Design review of a minibinder against a bacterial integron gene cassette protein

The target was a bacterial integron gene cassette protein, or possibly one domain of it. Its site combined exposed strands with neighbouring loops, presenting aromatic and aliphatic side chains alongside several acidic ones.

Target sequence: MVICFHFIYMRNIPLEKELSIIPHLYSTEKIPLSEKWVYLHFFLHDCHWFIVEYDRIDRLFFCFTILNGDKLNAEWGYTSFDELISMKSDQFKIEIEKDVFFIPRQVKYIPEISKCDFNNFC

Starting binder, 63 residues: MKIIVKPLRRRVEIKNDDGTWDTFEVTREEARQIKAEAEDDLLPDGRPRKYRISPILQLIVTQ

The two are predicted to dock like this:
């Protein structure tokens, strides 16, 4: 039982129930940026994806993205779920990771985002 | 070991009147222009044309 749950939560693939609670694309457009809720956090070293909206048909996230620790050029944009989870190097054993300890919360309560200029758009 | 994710190109999607999406792979500068044009393209109901811009990401790992 416990091993099964650890195996599921240690994968970089969100559970269906985690995806089902994420708002549809565009549904949060009238919510101020700092008040938007983030539901998932993916990371790869100093790159981060904070997921706010999801489209199940197109498998597309709307998210705040920090690449290479660059807080100045971090920006809101769209990222394919499938492209994100395919980002890996077998040679160096590098792959995207889902933050299994992330609990949904508003942008304003996420220090990694608050340290950025979070008004930039892709 | 160095790990870099490069977002040099953009995928721009523009929603057509029939609900389908046109897709373009463009530079960052071209994506900014397309975004501005879409925001000025008001549909018959007064709403702006929908668009979405995604970075095209390349993972680069070096020793």
């Amino acid at each position: 039982m416990v091993i099964c749950f650890h195996f599921i939560y240690m994968r970089n693939i969100p559970l269906e129930k985690e995806l089902s609670i994420i708002p549809h694309l565009y549904s949060t457009e009238k919510i101020p940026l700092s008040e938007k809720w983030v539901y998932l956090h993916f990371f790869l070293h100093d790159c981060h994806w904070f997921i706010v909206e999801y489209d199940r048909i197109d498998r597309l996230f709307f998210c705040f993205t920090i690449l290479n620790g660059d807080k100045l050029n971090a920006e809101w944009g769209y990222t394919s779920f499938d492209e994100l989870i395919s980002m890996k190097s077998d040679q160096f054993k590098i792959e995207i990771e889902k933050d299994v300890f992330f609990i949904p919360r508003q942008v304003k309560y996420i220090p990694e985002i608050s340290k950025c200029d979070f008004n930039n758009f892709c | 070991m160095k790990i870099i994710v490069k977002p040099l190109r953009r995928r721009v999607e523009i929603k057509n009147d029939d609900g389908t999406w046109d897709t373009f792979e463009v530079t960052r500068e071209e994506a900014r222009q397309i975004k501005a044009e879409a925001e000025d393209d008001l549909l018959p109901d007064g709403r702006p044309r929908k668009y979405r811009i995604s970075p095209i990401l390349q993972l680069i790992v070096t020793q």

All structures and outcomes here were computed from modelled complexes, and none was measured. Each round edited the best design so far, called the baseline.

Round 1. Once R11K and P55Y were in the sequence, predicted affinity was lower. On the binder's first strand, R11 had formed a salt bridge with target E83, which lysine did not keep. On the third strand, Y55 packed against target T65, E75 and C122 and hydrogen-bonded to E75 and the Y78 backbone, while binder S54 lost its bond to that backbone. Neither edit could be blamed alone, and both were dropped.

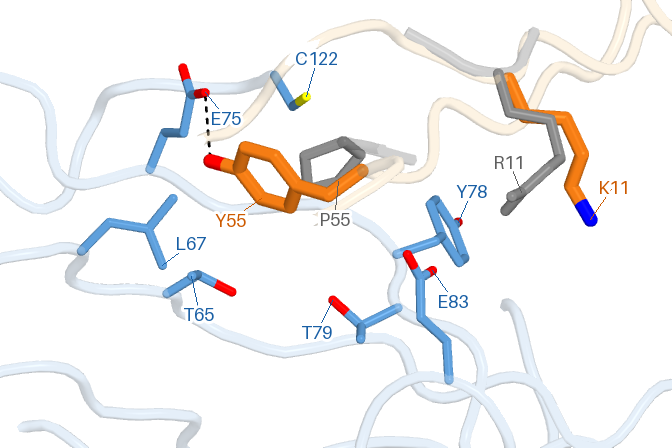
P55Y and R11K, with old side chains in gray, new ones in orange and target residues including T65, E75, Y78 and E83 in blue. Dashes in these pictures mark polar contacts in a single prediction; the text follows the consensus of the predictions, so the two can differ.

Round 2. The R52K variant was modelled to engage the target less strongly than the baseline did. Like arginine, the third-strand lysine paired with target D58 and lay against L60 and Y78, so the contacts did not explain the loss. Arginine's broad, flat guanidinium group may have better suited an acid next to an aromatic ring.

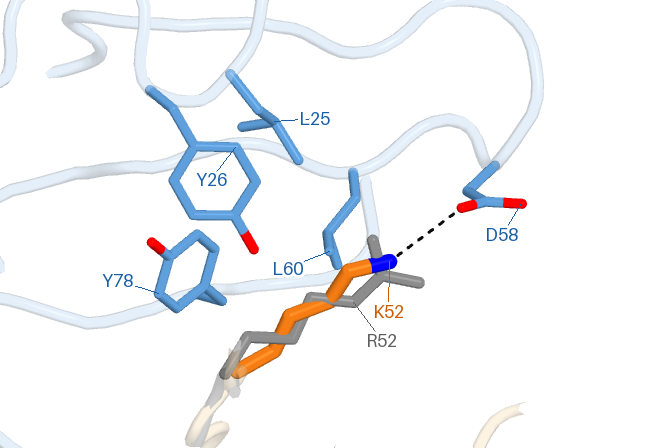
R52K with target D58, L60 and Y78.

Round 3. Scoring of K35E placed it far below the baseline in predicted binding. In the binder's helix, K35 had only grazed target F121 and C122. Glutamate grazed C122 alone, and binder M1 came away from target F92. These changes were small for so large an effect, but C122 ends the modelled chain, and its terminal carboxylate may have repelled the new negative charge.

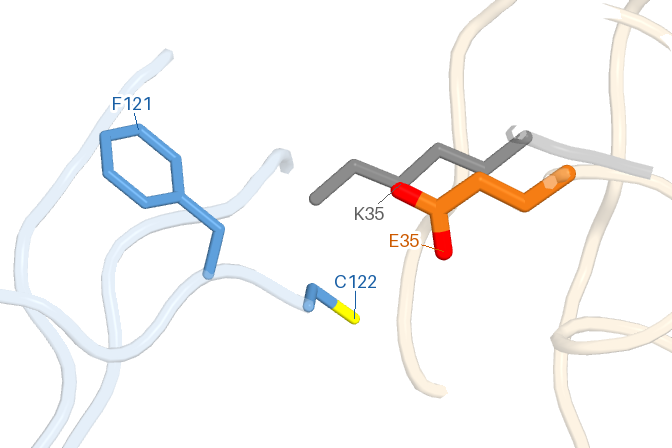
K35E with target F121 and C122.

Round 4. With P7T, the design was predicted to rank above the baseline as a binder, and the edit was carried forward. Threonine kept proline's contact with target L67, and binder L57 gained a backbone hydrogen bond to target E83. Threonine is well suited to strands, so replacing proline may have eased the geometry of the first strand.

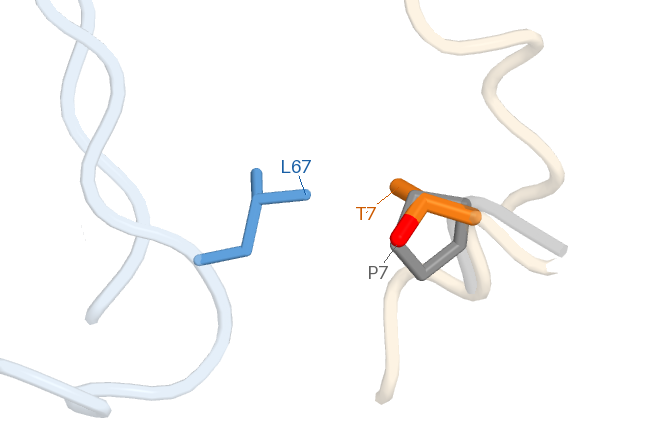
P7T with target L67.

Round 5. The E39K variant was expected to keep about the baseline's affinity, and it was not adopted. Neither side chain at this helix position held a steady contact with the target. Elsewhere, binder K50 gained packing with target Y26, while binder V5 lost target L67 and binder R10 and I53 lost target C122.

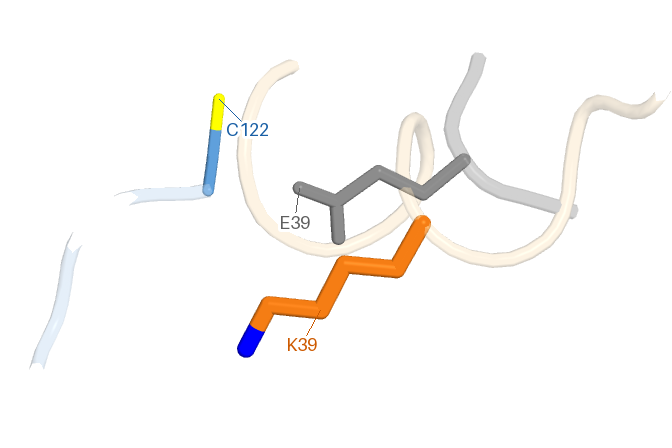
E39K with target C122, the old binder laid onto the new pose.

Round 6. Once R10Y was in place, computed affinity was higher, and this became the baseline. The first-strand arginine had paired with target E75 and packed against C122, and tyrosine kept only the packing. Binder R28 took over the salt bridge, and binder I3 and K50 gained contacts with target L44 and Y26, although T7's packing and L57's backbone bond disappeared. The benefit may have come from this wider rearrangement.

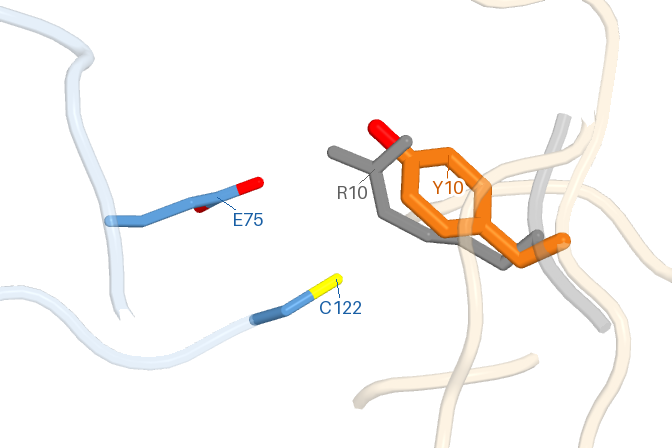
R10Y with target E75 and C122.

Round 7. In the model, the M1Q variant engaged the target about as strongly as the baseline, which stayed in place. The binder's terminal methionine had rested on target F92 and I94, whereas glutamine only brushed them. That hydrophobic contact apparently contributed little.

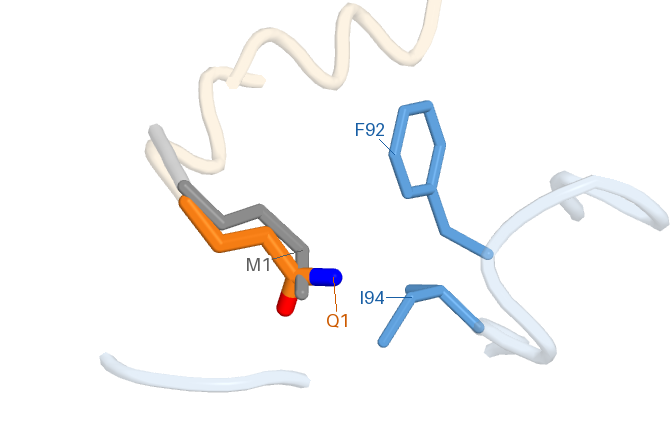
M1Q with target F92 and I94.

Round 8. Scoring of V5Q with R52M put predicted binding far below the baseline. Binder V5 had nestled against target C47, L67 and M87 and made a backbone hydrogen bond to N68, and glutamine kept none of this. Binder M52 still lay against target L60 and Y78 but could not form the D58 salt bridge. A polar group at a hydrophobic patch and a missing charge pair were both plausible causes, and the round did not separate them.

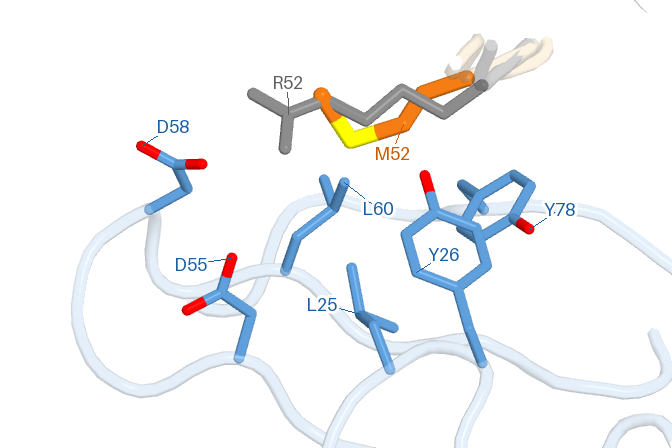
R52M with target Y26, D58, L60 and Y78.

Round 9. With L59N, the design was predicted to rank far below the baseline as a binder. The third-strand leucine had packed against target L44, M87 and K88. Asparagine only skimmed target Q91, and the binder took a different pose, suggesting that leucine had served as a hydrophobic anchor that a small amide could not replace.

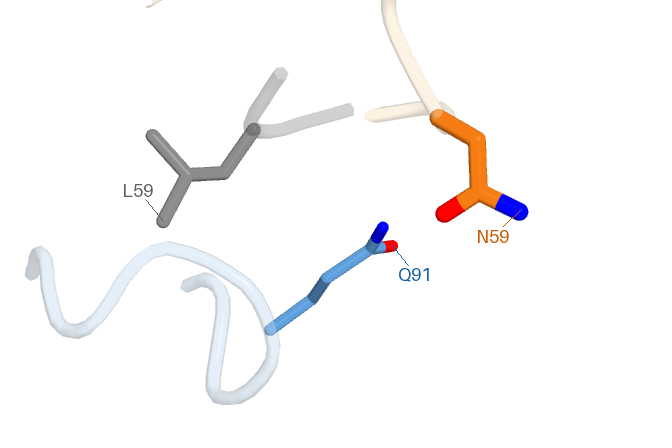
L59N with target Q91, the old binder laid onto the new pose.

Round 10. The variant carrying E39K and P48L gained predicted affinity, and both edits were kept. Unlike glutamate, K39 packed against target C122, while loop position 48 had no steady target contact before or after. Binder Y10 moved from target C122 to pack and hydrogen-bond with E75, binder I53 also left C122, and binder R32 gained a hydrogen bond to target N73. E39K had been neutral on an earlier baseline and P48L was not tested alone, so the credit belonged to the pair.

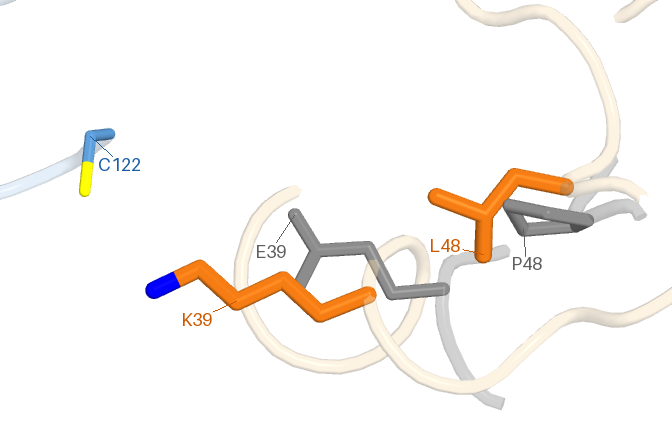
E39K and P48L with target C122, the old binder laid onto the new pose.

Round 11. Once R28L was introduced, expected affinity was lower. This helix arginine had by now only a glancing contact with target N73, and leucine had no steady contact. Binder R32 lost its hold on target N73 and F121, and binder Y10 its packing against target E75. R28 may have helped indirectly, by supporting those contacts or supplying positive charge near E75.

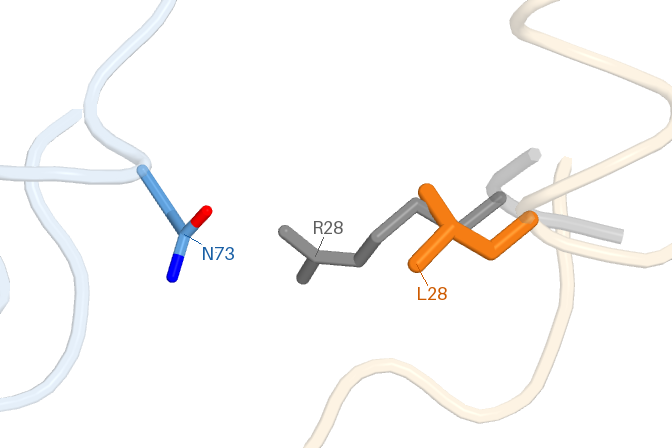
R28L with target N73.

Round 12. The variant with R32K and S54G was computed to engage the target about as strongly as the baseline, and it was not kept. Binder K32 stayed against target F121 but lost the hydrogen bond to N73, while glycine gave up serine's bond and packing with target Y78. Either those interactions were dispensable or other changes, such as binder L57 reaching target L67, offset them.

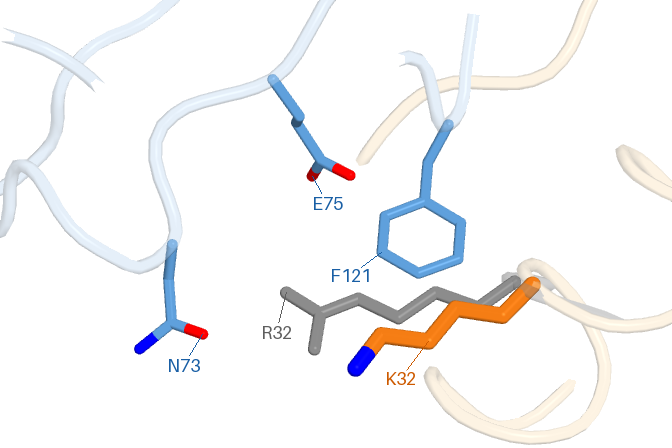
R32K with target N73, E75 and F121.

Round 13. Scoring of L59I placed its predicted binding below the baseline. Isoleucine retained target M87 and K88 and added L44 and I94, but binder M1, V5 and R32 lost packing with target I94, M87 and F121, respectively. Branching nearer the backbone may have disturbed the surrounding fit, so shape seemed to matter here as well as hydrophobicity.

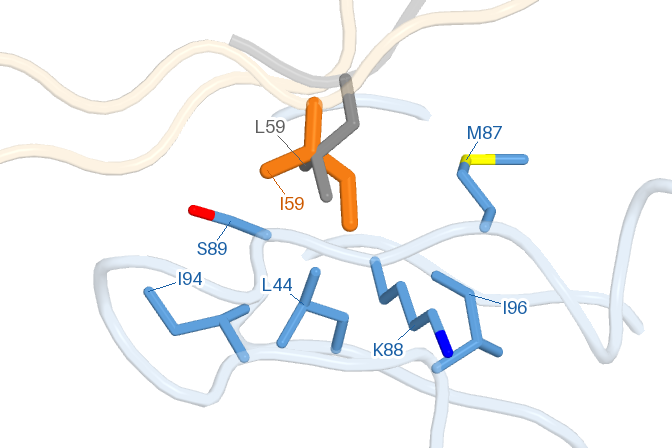
L59I with target L44, M87, K88 and I94.

Round 14. With K50E, the design ranked below the baseline in modelled binding. The third-strand glutamate kept lysine's packing against target Y26 and added a hydrogen bond to it. In the binder's helix, however, R32 lost target N73 and F121, and K35 lost a bond to the target W76 backbone. The local gain may have been outweighed by these losses or by adding negative charge against an acidic site.

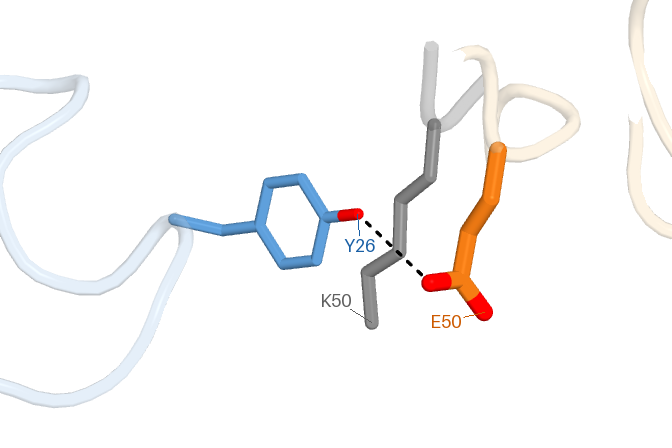
K50E with target Y26.

Round 15. The variant combining R52K and L57H was predicted to lose affinity. K52 preserved arginine's contacts, and H57 kept leucine's contact with target M87 while adding L67 and both packing and a hydrogen bond with W49. Binder V5 shifted from target M87 to W49, and binder K35 lost its bond to target F121 and its packing with C122. Because R52K had already been unfavorable alone, the effect of histidine remained unclear.

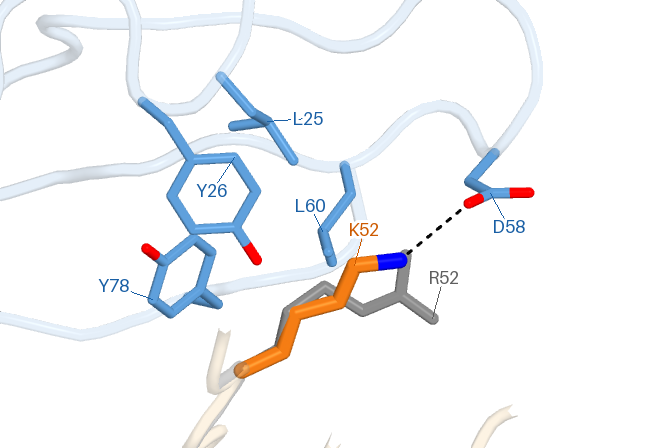
R52K with target L25, Y26, D58, L60 and Y78.

Round 16. Once M1R was in the sequence, predicted affinity was essentially unchanged, and the baseline stood. Arginine kept methionine's contact with target F92 but not I94. As with glutamine, the binder's first position appeared tolerant.

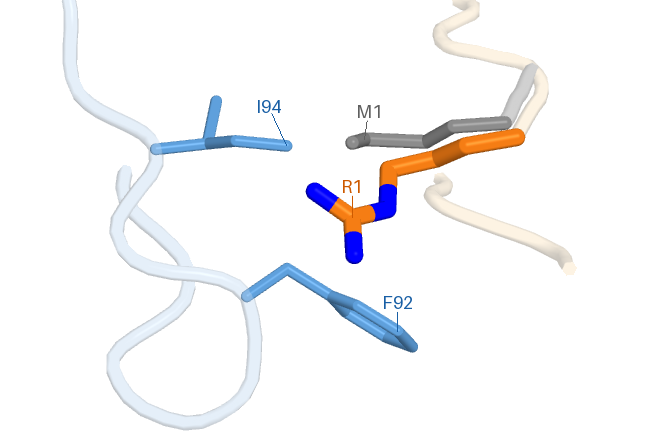
M1R with target F92 and I94.

The best design came from round 10 and carried P7T, R10Y, E39K and P48L. Its predicted binding was far better than that of the starting binder, and its interface was modelled with confidence.

Final sequence: MKIIVKTLRYRVEIKNDDGTWDTFEVTREEARQIKAEAKDDLLPDGRLRKYRISPILQLIVTQ

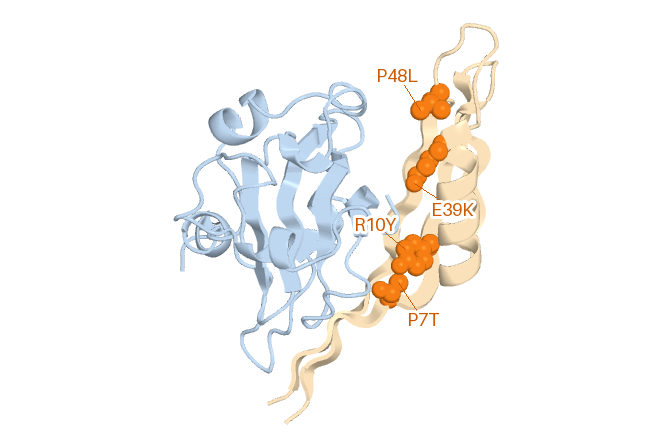
The final complex, with the target in pale blue, the binder in pale orange and side chains that differ from the start as orange spheres.

The predictions favored a binder whose strands made backbone hydrogen bonds to the target, from V5 to target N68, Y51 to target Y26 and I53 to target Y78, and whose aliphatic side chains covered the patch around target M87. Leucine at binder position 59 was the clearest preference, ahead of both isoleucine and asparagine. Binder V5 and L57 shared that patch, but were changed only in paired edits.

Around this core, the predictions favored arginine at binder position 52 against target D58 and Y78, lysine at 35 near the target's chain end, lysine at 50 against target Y26, and arginine at 28. They also preferred threonine at 7, tyrosine at 10 beside target E75, and K39 together with L48. Position 1 accepted polar replacements, and R32K with S54G was tolerated. The changes to avoid were glutamate at 35 or 50, a polar or beta-branched residue at 59, lysine at 52 and leucine at 28, along with the pairs tried in rounds 1, 8 and 15. Extra contacts at an edited residue were a poor guide to predicted affinity when contacts elsewhere were lost.